# Side-chain substitutions in a minibinder for a NUDIX hydrolase

The target, a NUDIX hydrolase from Actinomycetes: MHEPDAAWRTRFPDLFSETYVAYAGCRTSFTTAAAPDPLVSRLHVVAVTPGGHVVVCRSDQDHRFLPGGTREPGETLLALARRELLEEAGAELVGDLRHVGSHVADSDRPAPYRPHLPHPQAHWSWAVADVRLAGAPTNPDDGETVVEVLTLPPHEATDYLEVHDPVHAAIVRLAGAMGLLAA

The starting minibinder, 94 residues long: MSEKEKEFEKLRKEYKEKLNEYFMKLMEYQQGKKSIEIIEELLKILIEIIELLKKMVEYAENEKERRLQARRFVVMLKEFLEFAEEYEKMKKEQ

In silico complex, binder last:
Amino acid sequence: MHEPDAAWRTRFPDLFSETYVAYAGCRTSFTTAAAPDPLVSRLHVVAVTPGGHVVVCRSDQDHRFLPGGTREPGETLLALARRELLEEAGAELVGDLRHVGSHVADSDRPAPYRPHLPHPQAHWSWAVADVRLAGAPTNPDDGETVVEVLTLPPHEATDYLEVHDPVHAAIVRLAGAMGLLAA
Amino acid sequence: MSEKEKEFEKLRKEYKEKLNEYFMKLMEYQQGKKSIEIIEELLKILIEIIELLKKMVEYAENEKERRLQARRFVVMLKEFLEFAEEYEKMKKEQ
């Protein structure tokens, strides 16, 4: 059940490099190890349609991303995924999440971003989920506003994401290499 | 909440409503027959969105908010230009 991060690091060296995320004040490192649930503060999802296509989003700020976001107080990871998929992609979650990995984020700030979030360490997790498209994203007022939702074959999804966010593209590639994207 | 803040909030709600209208029309365009009429509707909605964003820049309470609305303005202008190019392409094919 354990593939060592050393093997994945060889194939995905940039993903596993330690990085400082200035806007969050966090030093991050990546691991495929299971995340302790109380430390998971964010979740993003490689959402896969029945045809094996990956759901990708673009905002009114031209950011390209996998659906996901920050955990709400008392929210389970499954509830978080379900909520963000509807909000950002108009997609209904089918079944359970399958873990890909996490950025382990160590904050240099005196307090958490929001009172309920773990601090000083949090996990920003990534998972694969099966979905069915149900309609337009709900785009609530308190989030980034989605203007485009596409379903693309995995290689096209990585090209789409790479334009703006190499990390999201790398996660799709890693999920594929793990065999998690097979429809 | 100040009168300026109330006006900005009203504009933000209008922007959100128009952007949802745009997205629904965009889905119709992407999933159905791509017609010059749908492109004309998309262009009209985008003009309204762009005008709302211009007002939101004027009513923004601080520089951070102003930059956000300006970024949105550039993104939506880019969308308008792309559909304007598609419109001209379809007109030539008629």
């Amino acid at each position: 059940m354990h593939e060592p991060d050393a093997a994945w690091r060889t194939r995905f060296p940039d993903l596993f490099s330690e990085t400082y995320v200035a806007y969050a004040g966090c030093r991050t490192s990546f691991t495929t190890a299971a995340a302790p649930d109380p430390l998971v503060s964010r979740l993003h999802v490689v959402a896969v349609t029945p045809g094996g296509h990956v759901v990708v989003c673009r905002s009114d700020q031209d950011h390209r991303f996998l659906p996901g976001g920050t955990r709400e107080p008392g929210e389970t990871l499954l509830a978080l995924a379900r909520r963000e998929l509807l909000e950002e992609a108009g997609a209904e979650l089918v079944g359970d999440l399958r873990h890909v990995g996490s950025h382990v984020a160590d904050s240099d700030r005196p307090a958490p971003y929001r009172p309920h979030l773990p601090h000083p360490q949090a996990h920003w997790s990534w998972a694969v989920a099966d979905v069915r498209l149900a309609g337009a994203p709900t785009n609530p007022d308190d989030g980034e506003t989605v203007v485009e939702v596409l379903t693309l074959p995995p290689h096209e999804a990585t090209d789409y994401l790479e334009v703006h966010d190499p990390v999201h593209a790398a996660i799709v590639r890693l999920a594929g290499a793990m065999g998690l994207l097979a429809a | 909440m100040s009168e300026k803040e109330k006006e900005f909030e009203k504009l933000r709600k209008e922007y959100k409503e128009k952007l949802n209208e745009y997205f629904m029309k965009l889905m119709e365009y992407q999933q159905g027959k791509k017609s010059i009429e749908i492109i004309e509707e998309l262009l009209k909605i985008l003009i309204e969105i762009i005008e709302l964003l211009k007002k939101m820049v004027e009513y923004a309470e601080n520089e951070k908010e102003r930059r956000l609305q300006a970024r949105r303005f550039v993104v939506m202008l880019k969308e308008f230009l792309e559909f304007a190019e598609e419109y001209e392409k379809m007109k030539k094919e008629q």

The binder's first and third helices face a site built from target strands and loops. One part, R58 to D62, is polar and charged. The other, within G135 to L150, mixes small and hydrophobic side chains with acidic ones.

All structures here are computed, and every verdict on binding rests on a predicted interface, not a measurement. Substitutions are always in the binder, and each variant is compared with the parent, the best design up to that point.

## E79Q

Binding-wise, the E79Q variant is predicted to be impaired. In the parent, E79 on helix 3 forms a salt bridge with target R58. Glutamine is similar in size but neutral, and the variant finds no reliable pose, which suggests that the charge matters. E79 stays.

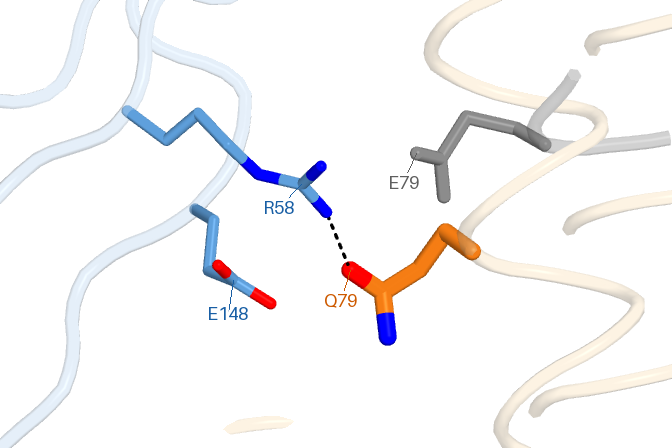
E79Q beside target R58 and E148, with the old side chain gray, the new one orange and target residues blue. Here and below, any dashes link polar atoms that lie close in one sampled model; the discussion ignores those that don't recur across predictions.

## Y15L

In silico, Y15L should lower affinity sharply. Y15 on helix 1 hydrogen-bonds to target D60. Leucine has neither the hydroxyl nor the reach to do so, a likely reason why no dependable complex emerges. The tyrosine is retained.

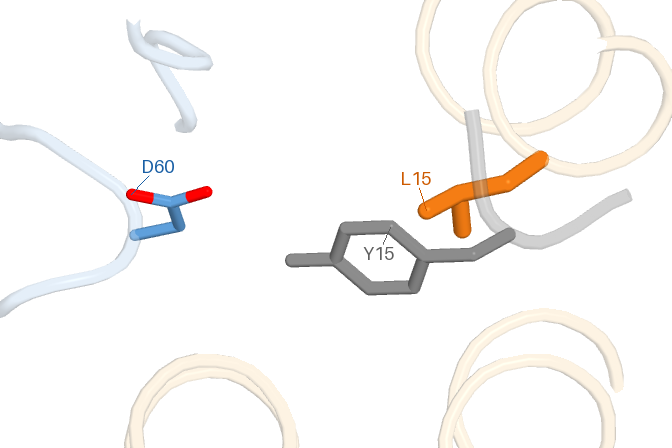
Y15L beside target D60.

## K78N and E79K

Scoring this pair suggests roughly unchanged binding. K78 only grazes target D62, and N78 makes no lasting contact. K79 gives up target R58 for a salt bridge with target E148, so position 79 appears able to use either charge. Binder M76 gains contact with target V147, but binder M27 leaves target A136 and binder E82 comes unfavorably close to target E148. Neither substitution is kept.

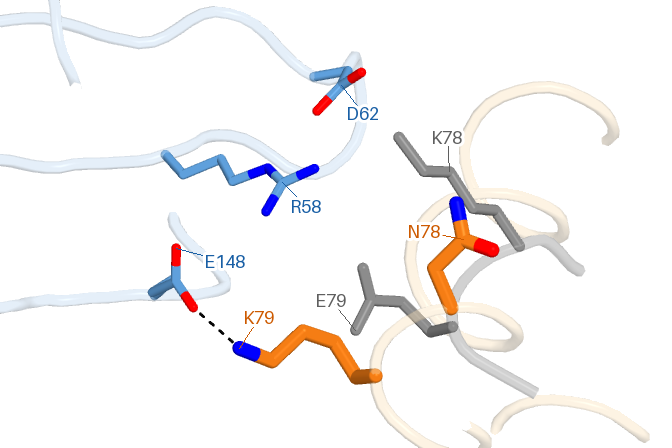
K78N and E79K with target R58, D62 and E148.

## L68I

The L68I variant has improved predicted binding. L68 on helix 3 rests against target Q61, whereas I68 engages it through a backbone hydrogen bond. Binder K16 also gains contact with target T145. The β-branched side chain may seat the helix a little differently. This variant becomes the parent.

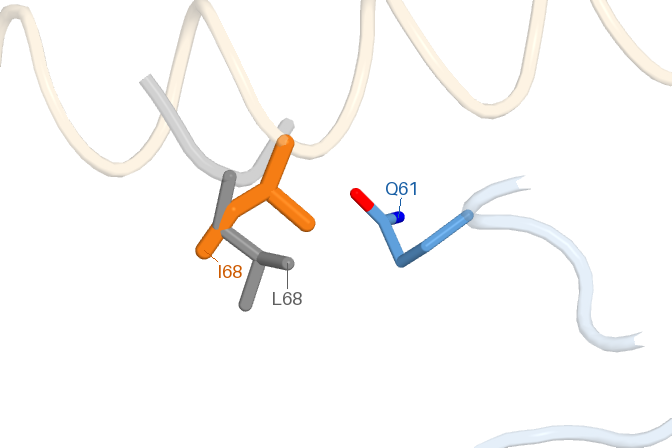
L68I beside target Q61.

## K16M

By computation, K16M should weaken binding greatly. K16 on helix 1 hydrogen-bonds to the backbone of target N139 and to target T145, against which it also lies. Methionine keeps a long, flexible chain but lacks the ammonium group that probably anchors this loop. The variant cannot be placed reliably, and lysine stays.

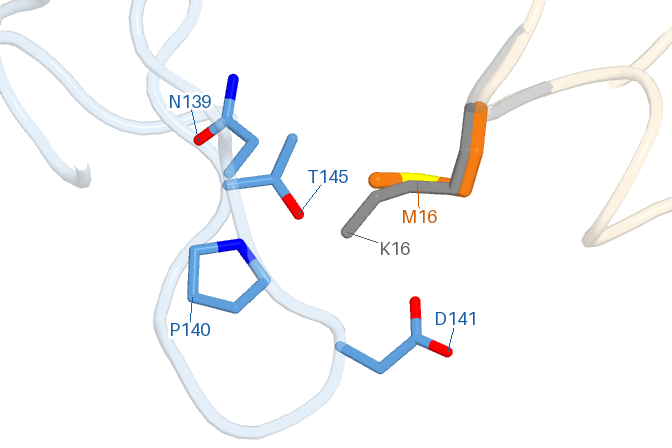
K16M laid onto the parent's pose, with target N139, P140, D141 and T145.

## R12Y

Modelling R12Y suggests better binding. On helix 1, R12 forms a salt bridge with target D141, while Y12 lays its side chain against that residue. Binder L19 loses contact with target T145. A stiffer ring may suit this spot better than a mobile charge, though the contacts do not clearly explain the gain. R12Y is carried forward.

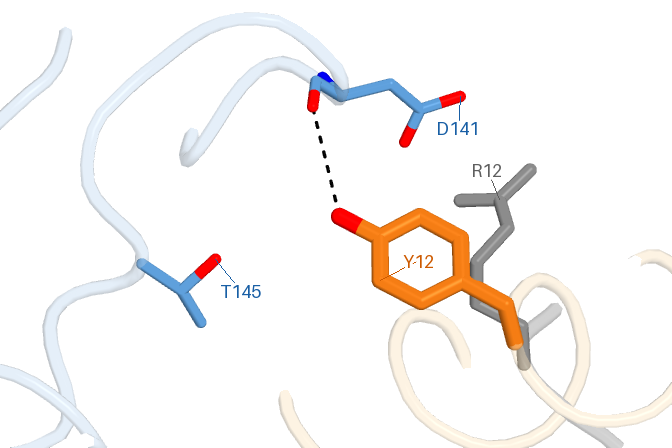
R12Y with target D141 and T145.

## K16S and R71M

Predicted binding is severely impaired in this variant, which has no trustworthy pose. Serine is too short to reproduce K16's hydrogen bonds to target T145 and the backbone of target N139 and P140. Methionine replaces R71, which leans on target Q61 from helix 3. Losing the lysine could suffice, as K16M shows, so R71M cannot be judged separately. Both are discarded.

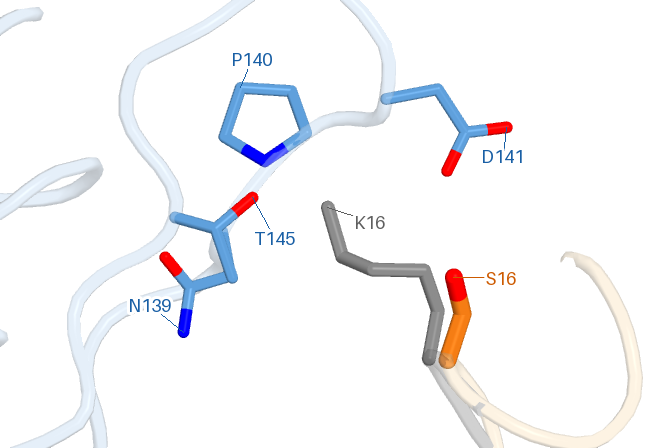
K16S laid onto the parent's pose, with target N139, P140, D141 and T145.

## I36L, R71K and E79D

In silico, these substitutions together should raise affinity. Position 36, on helix 2, has no persistent target contact with either side chain. K71 preserves the contact with target Q61. The shorter D79 keeps the salt bridge with target R58 and no longer crowds target E148, plausibly easing repulsion.

On helix 1, L26 now touches target E148 and Q30 hydrogen-bonds to it, while F23 releases target V146 and M27 leaves target G135 and A136. No single substitution can be credited, and all three enter the parent.

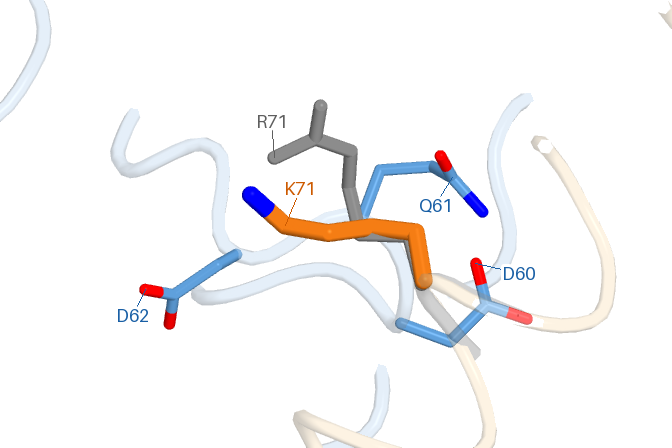
R71K with target D60, Q61 and D62.

## Q30N and L52I

Scoring this pair points to stronger binding. N30 retains glutamine's hydrogen bond to target E148 and adds contact with target L150, so the shorter amide may fit this strand more closely. Position 52, on helix 2, stays clear of the target, though an indirect effect is possible. Binder Y12 gains a hydrogen bond and packing with target D141, and binder L19 regains target T145. Both substitutions are kept.

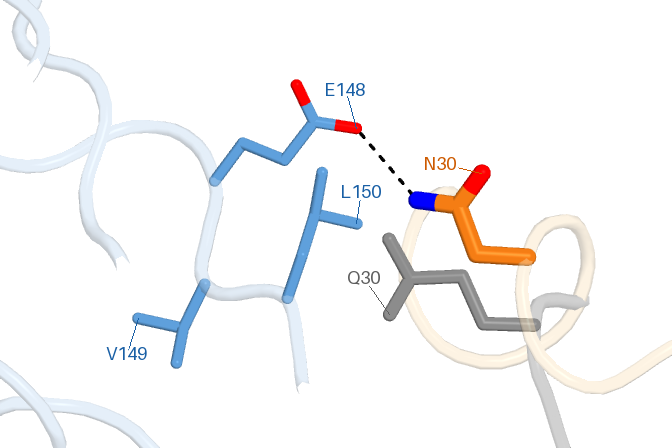
Q30N with target E148, V149 and L150.

## R72L

The R72L variant is predicted to be heavily impaired. From helix 3, R72 lies against target D60, forms a salt bridge with it and hydrogen-bonds to the backbone of target G143. Leucine can supply neither polar interaction, which probably explains the lack of a credible pose. Arginine stays.

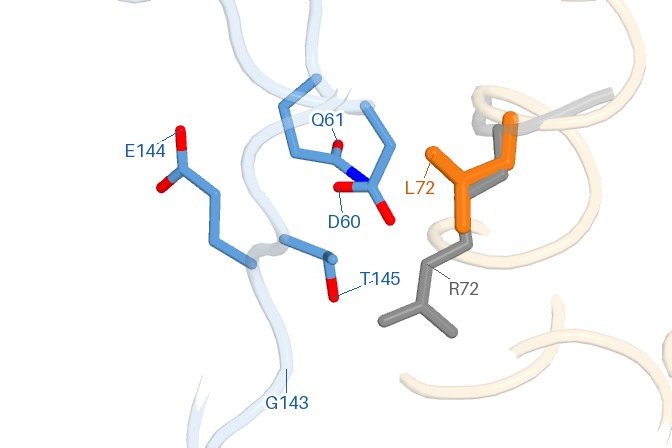
R72L laid onto the parent's pose, with target D60, Q61, G143, E144 and T145.

## Y15F and F23W

By computation, this pair should cost a great deal of affinity. Without the hydroxyl, F15 only brushes target D60. F23, on helix 1, nestles among target A136, P137, V147, E148 and V149. The bulkier W23 reaches G135 but leaves V147 and E148, and binder N30 loses its hydrogen bond to target E148. Either substitution could be responsible, although Y15L also points to the hydroxyl. Neither is kept.

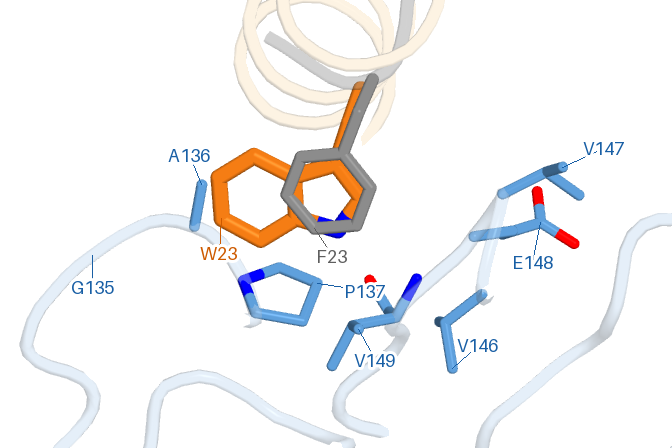
F23W with target G135 to P137 and V146 to V149.

## K16V and F23Y

Modelling this pair suggests much poorer binding, in a different pose. V16 abandons target N139 and T145 for L133 and A134. Y23 leaves phenylalanine's patch for target T49, P50, H53 and T151, hydrogen-bonding to the last. These contacts reflect a relocated binder and say little about tyrosine in the original site, since losing K16 may be enough to dislodge it. The parent stands.

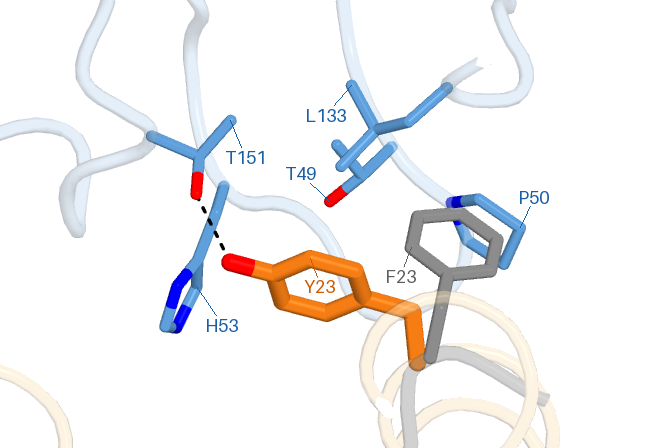
F23Y with target T49, P50, H53, L133 and T151, the old binder laid onto the new pose.

## L19I and M24L

Binding-wise, this variant is expected to be improved. Both positions lie on helix 1 and keep their partners: I19 meets target T145 and V147, and L24 meets target A136. Binder Y12 loses its hydrogen bond to target D141. The new side chains may fit more snugly, but the contacts leave the gain unexplained. The pair joins the parent.

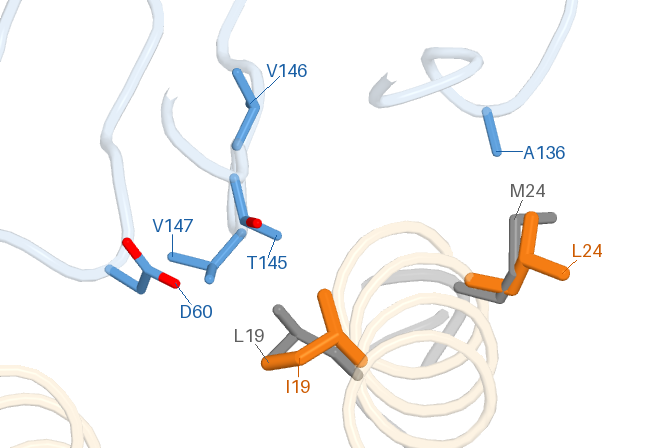
L19I and M24L with target D60, A136, T145, V146 and V147.

## K16Y and R72T

In silico, these substitutions should reduce affinity drastically, and no convincing pose results. Tyrosine removes K16's salt bridge with target D141 and is ill shaped to copy its hydrogen bond to the backbone of target N139. Threonine removes R72's salt bridge with target D60. Each position has already proved sensitive alone, so either loss might suffice. Both are discarded.

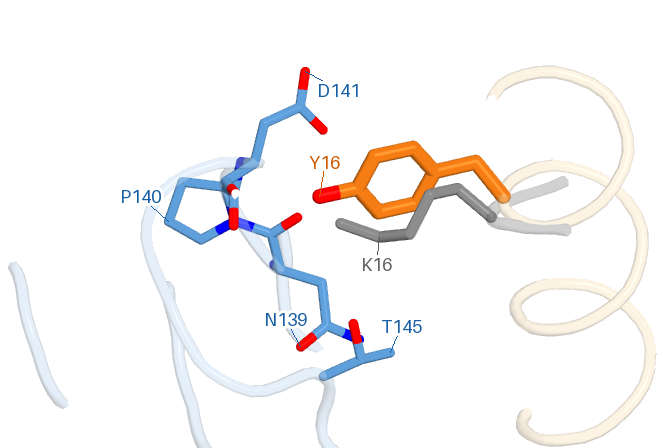
K16Y laid onto the parent's pose, with target N139, P140, D141 and T145.

## N20M and N30M

Scoring this pair suggests far weaker binding, with no settled pose. N20 on helix 1 only skims target A136 and P137, whereas N30 hydrogen-bonds to target E148 and touches L150. M30 cannot donate that bond, and M20 may crowd the loop, but their effects cannot be separated. Both asparagines stay.

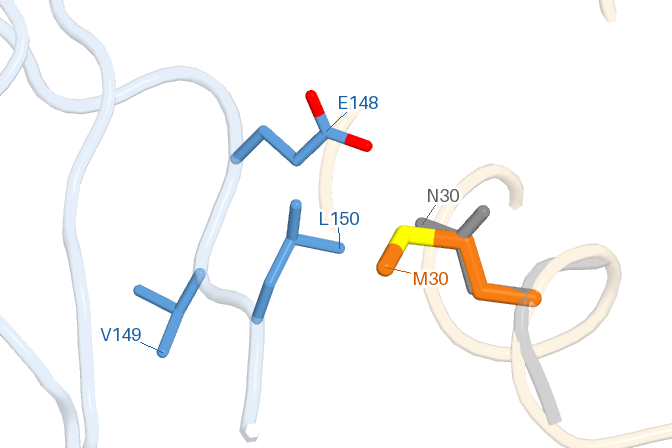
N30M laid onto the parent's pose, with target E148, V149 and L150.

## The best design

The best design is the L19I and M24L variant, which also carries R12Y, Q30N, I36L, L52I, L68I, R71K and E79D. Its modelled interface is confident, and it is predicted to bind far better than the starting design.

Its sequence: MSEKEKEFEKLYKEYKEKINEYFLKLMEYNQGKKSLEIIEELLKILIEIIEILKKMVEYAENEKERRIQAKRFVVMLKDFLEFAEEYEKMKKEQ

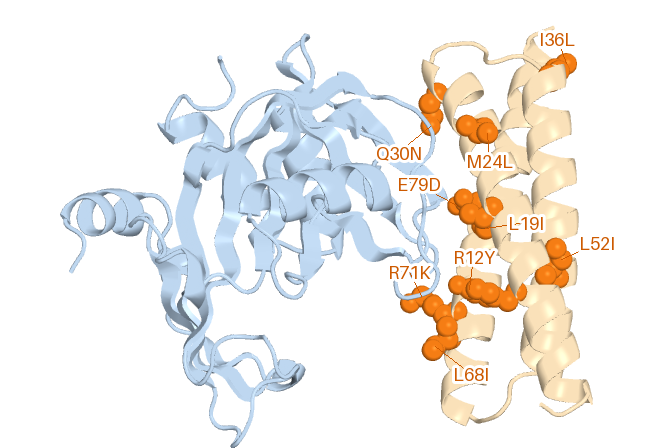
The whole final complex, with the target pale blue, the binder pale orange and side chains that differ from the start as orange spheres.

## What this target wants

The predictions favor polar anchors matched to the target's acidic loops. Binder Y15 donates a hydrogen bond to target D60, binder R72 pairs with the same aspartate, and binder K16 engages target N139, D141 and T145. Position 79 appears to need a charged partner, and the best design pairs D79 with target R58.

Around these anchors, the models favor moderate hydrophobic bulk: binder F23 on the patch spanning target P137 and V149, I19 and M76 against target V147, and L24 against target A136. At the margins they favor binder Y12 beside target D141, I68 beside target Q61 and a short amide at position 30 facing target E148.

The changes to avoid are stripping the charge from K16, R72 or position 79, and removing the hydroxyl of Y15. Enlarging F23 or replacing the amides at 20 and 30 with methionine also looks unfavorable, though that evidence comes only from paired substitutions.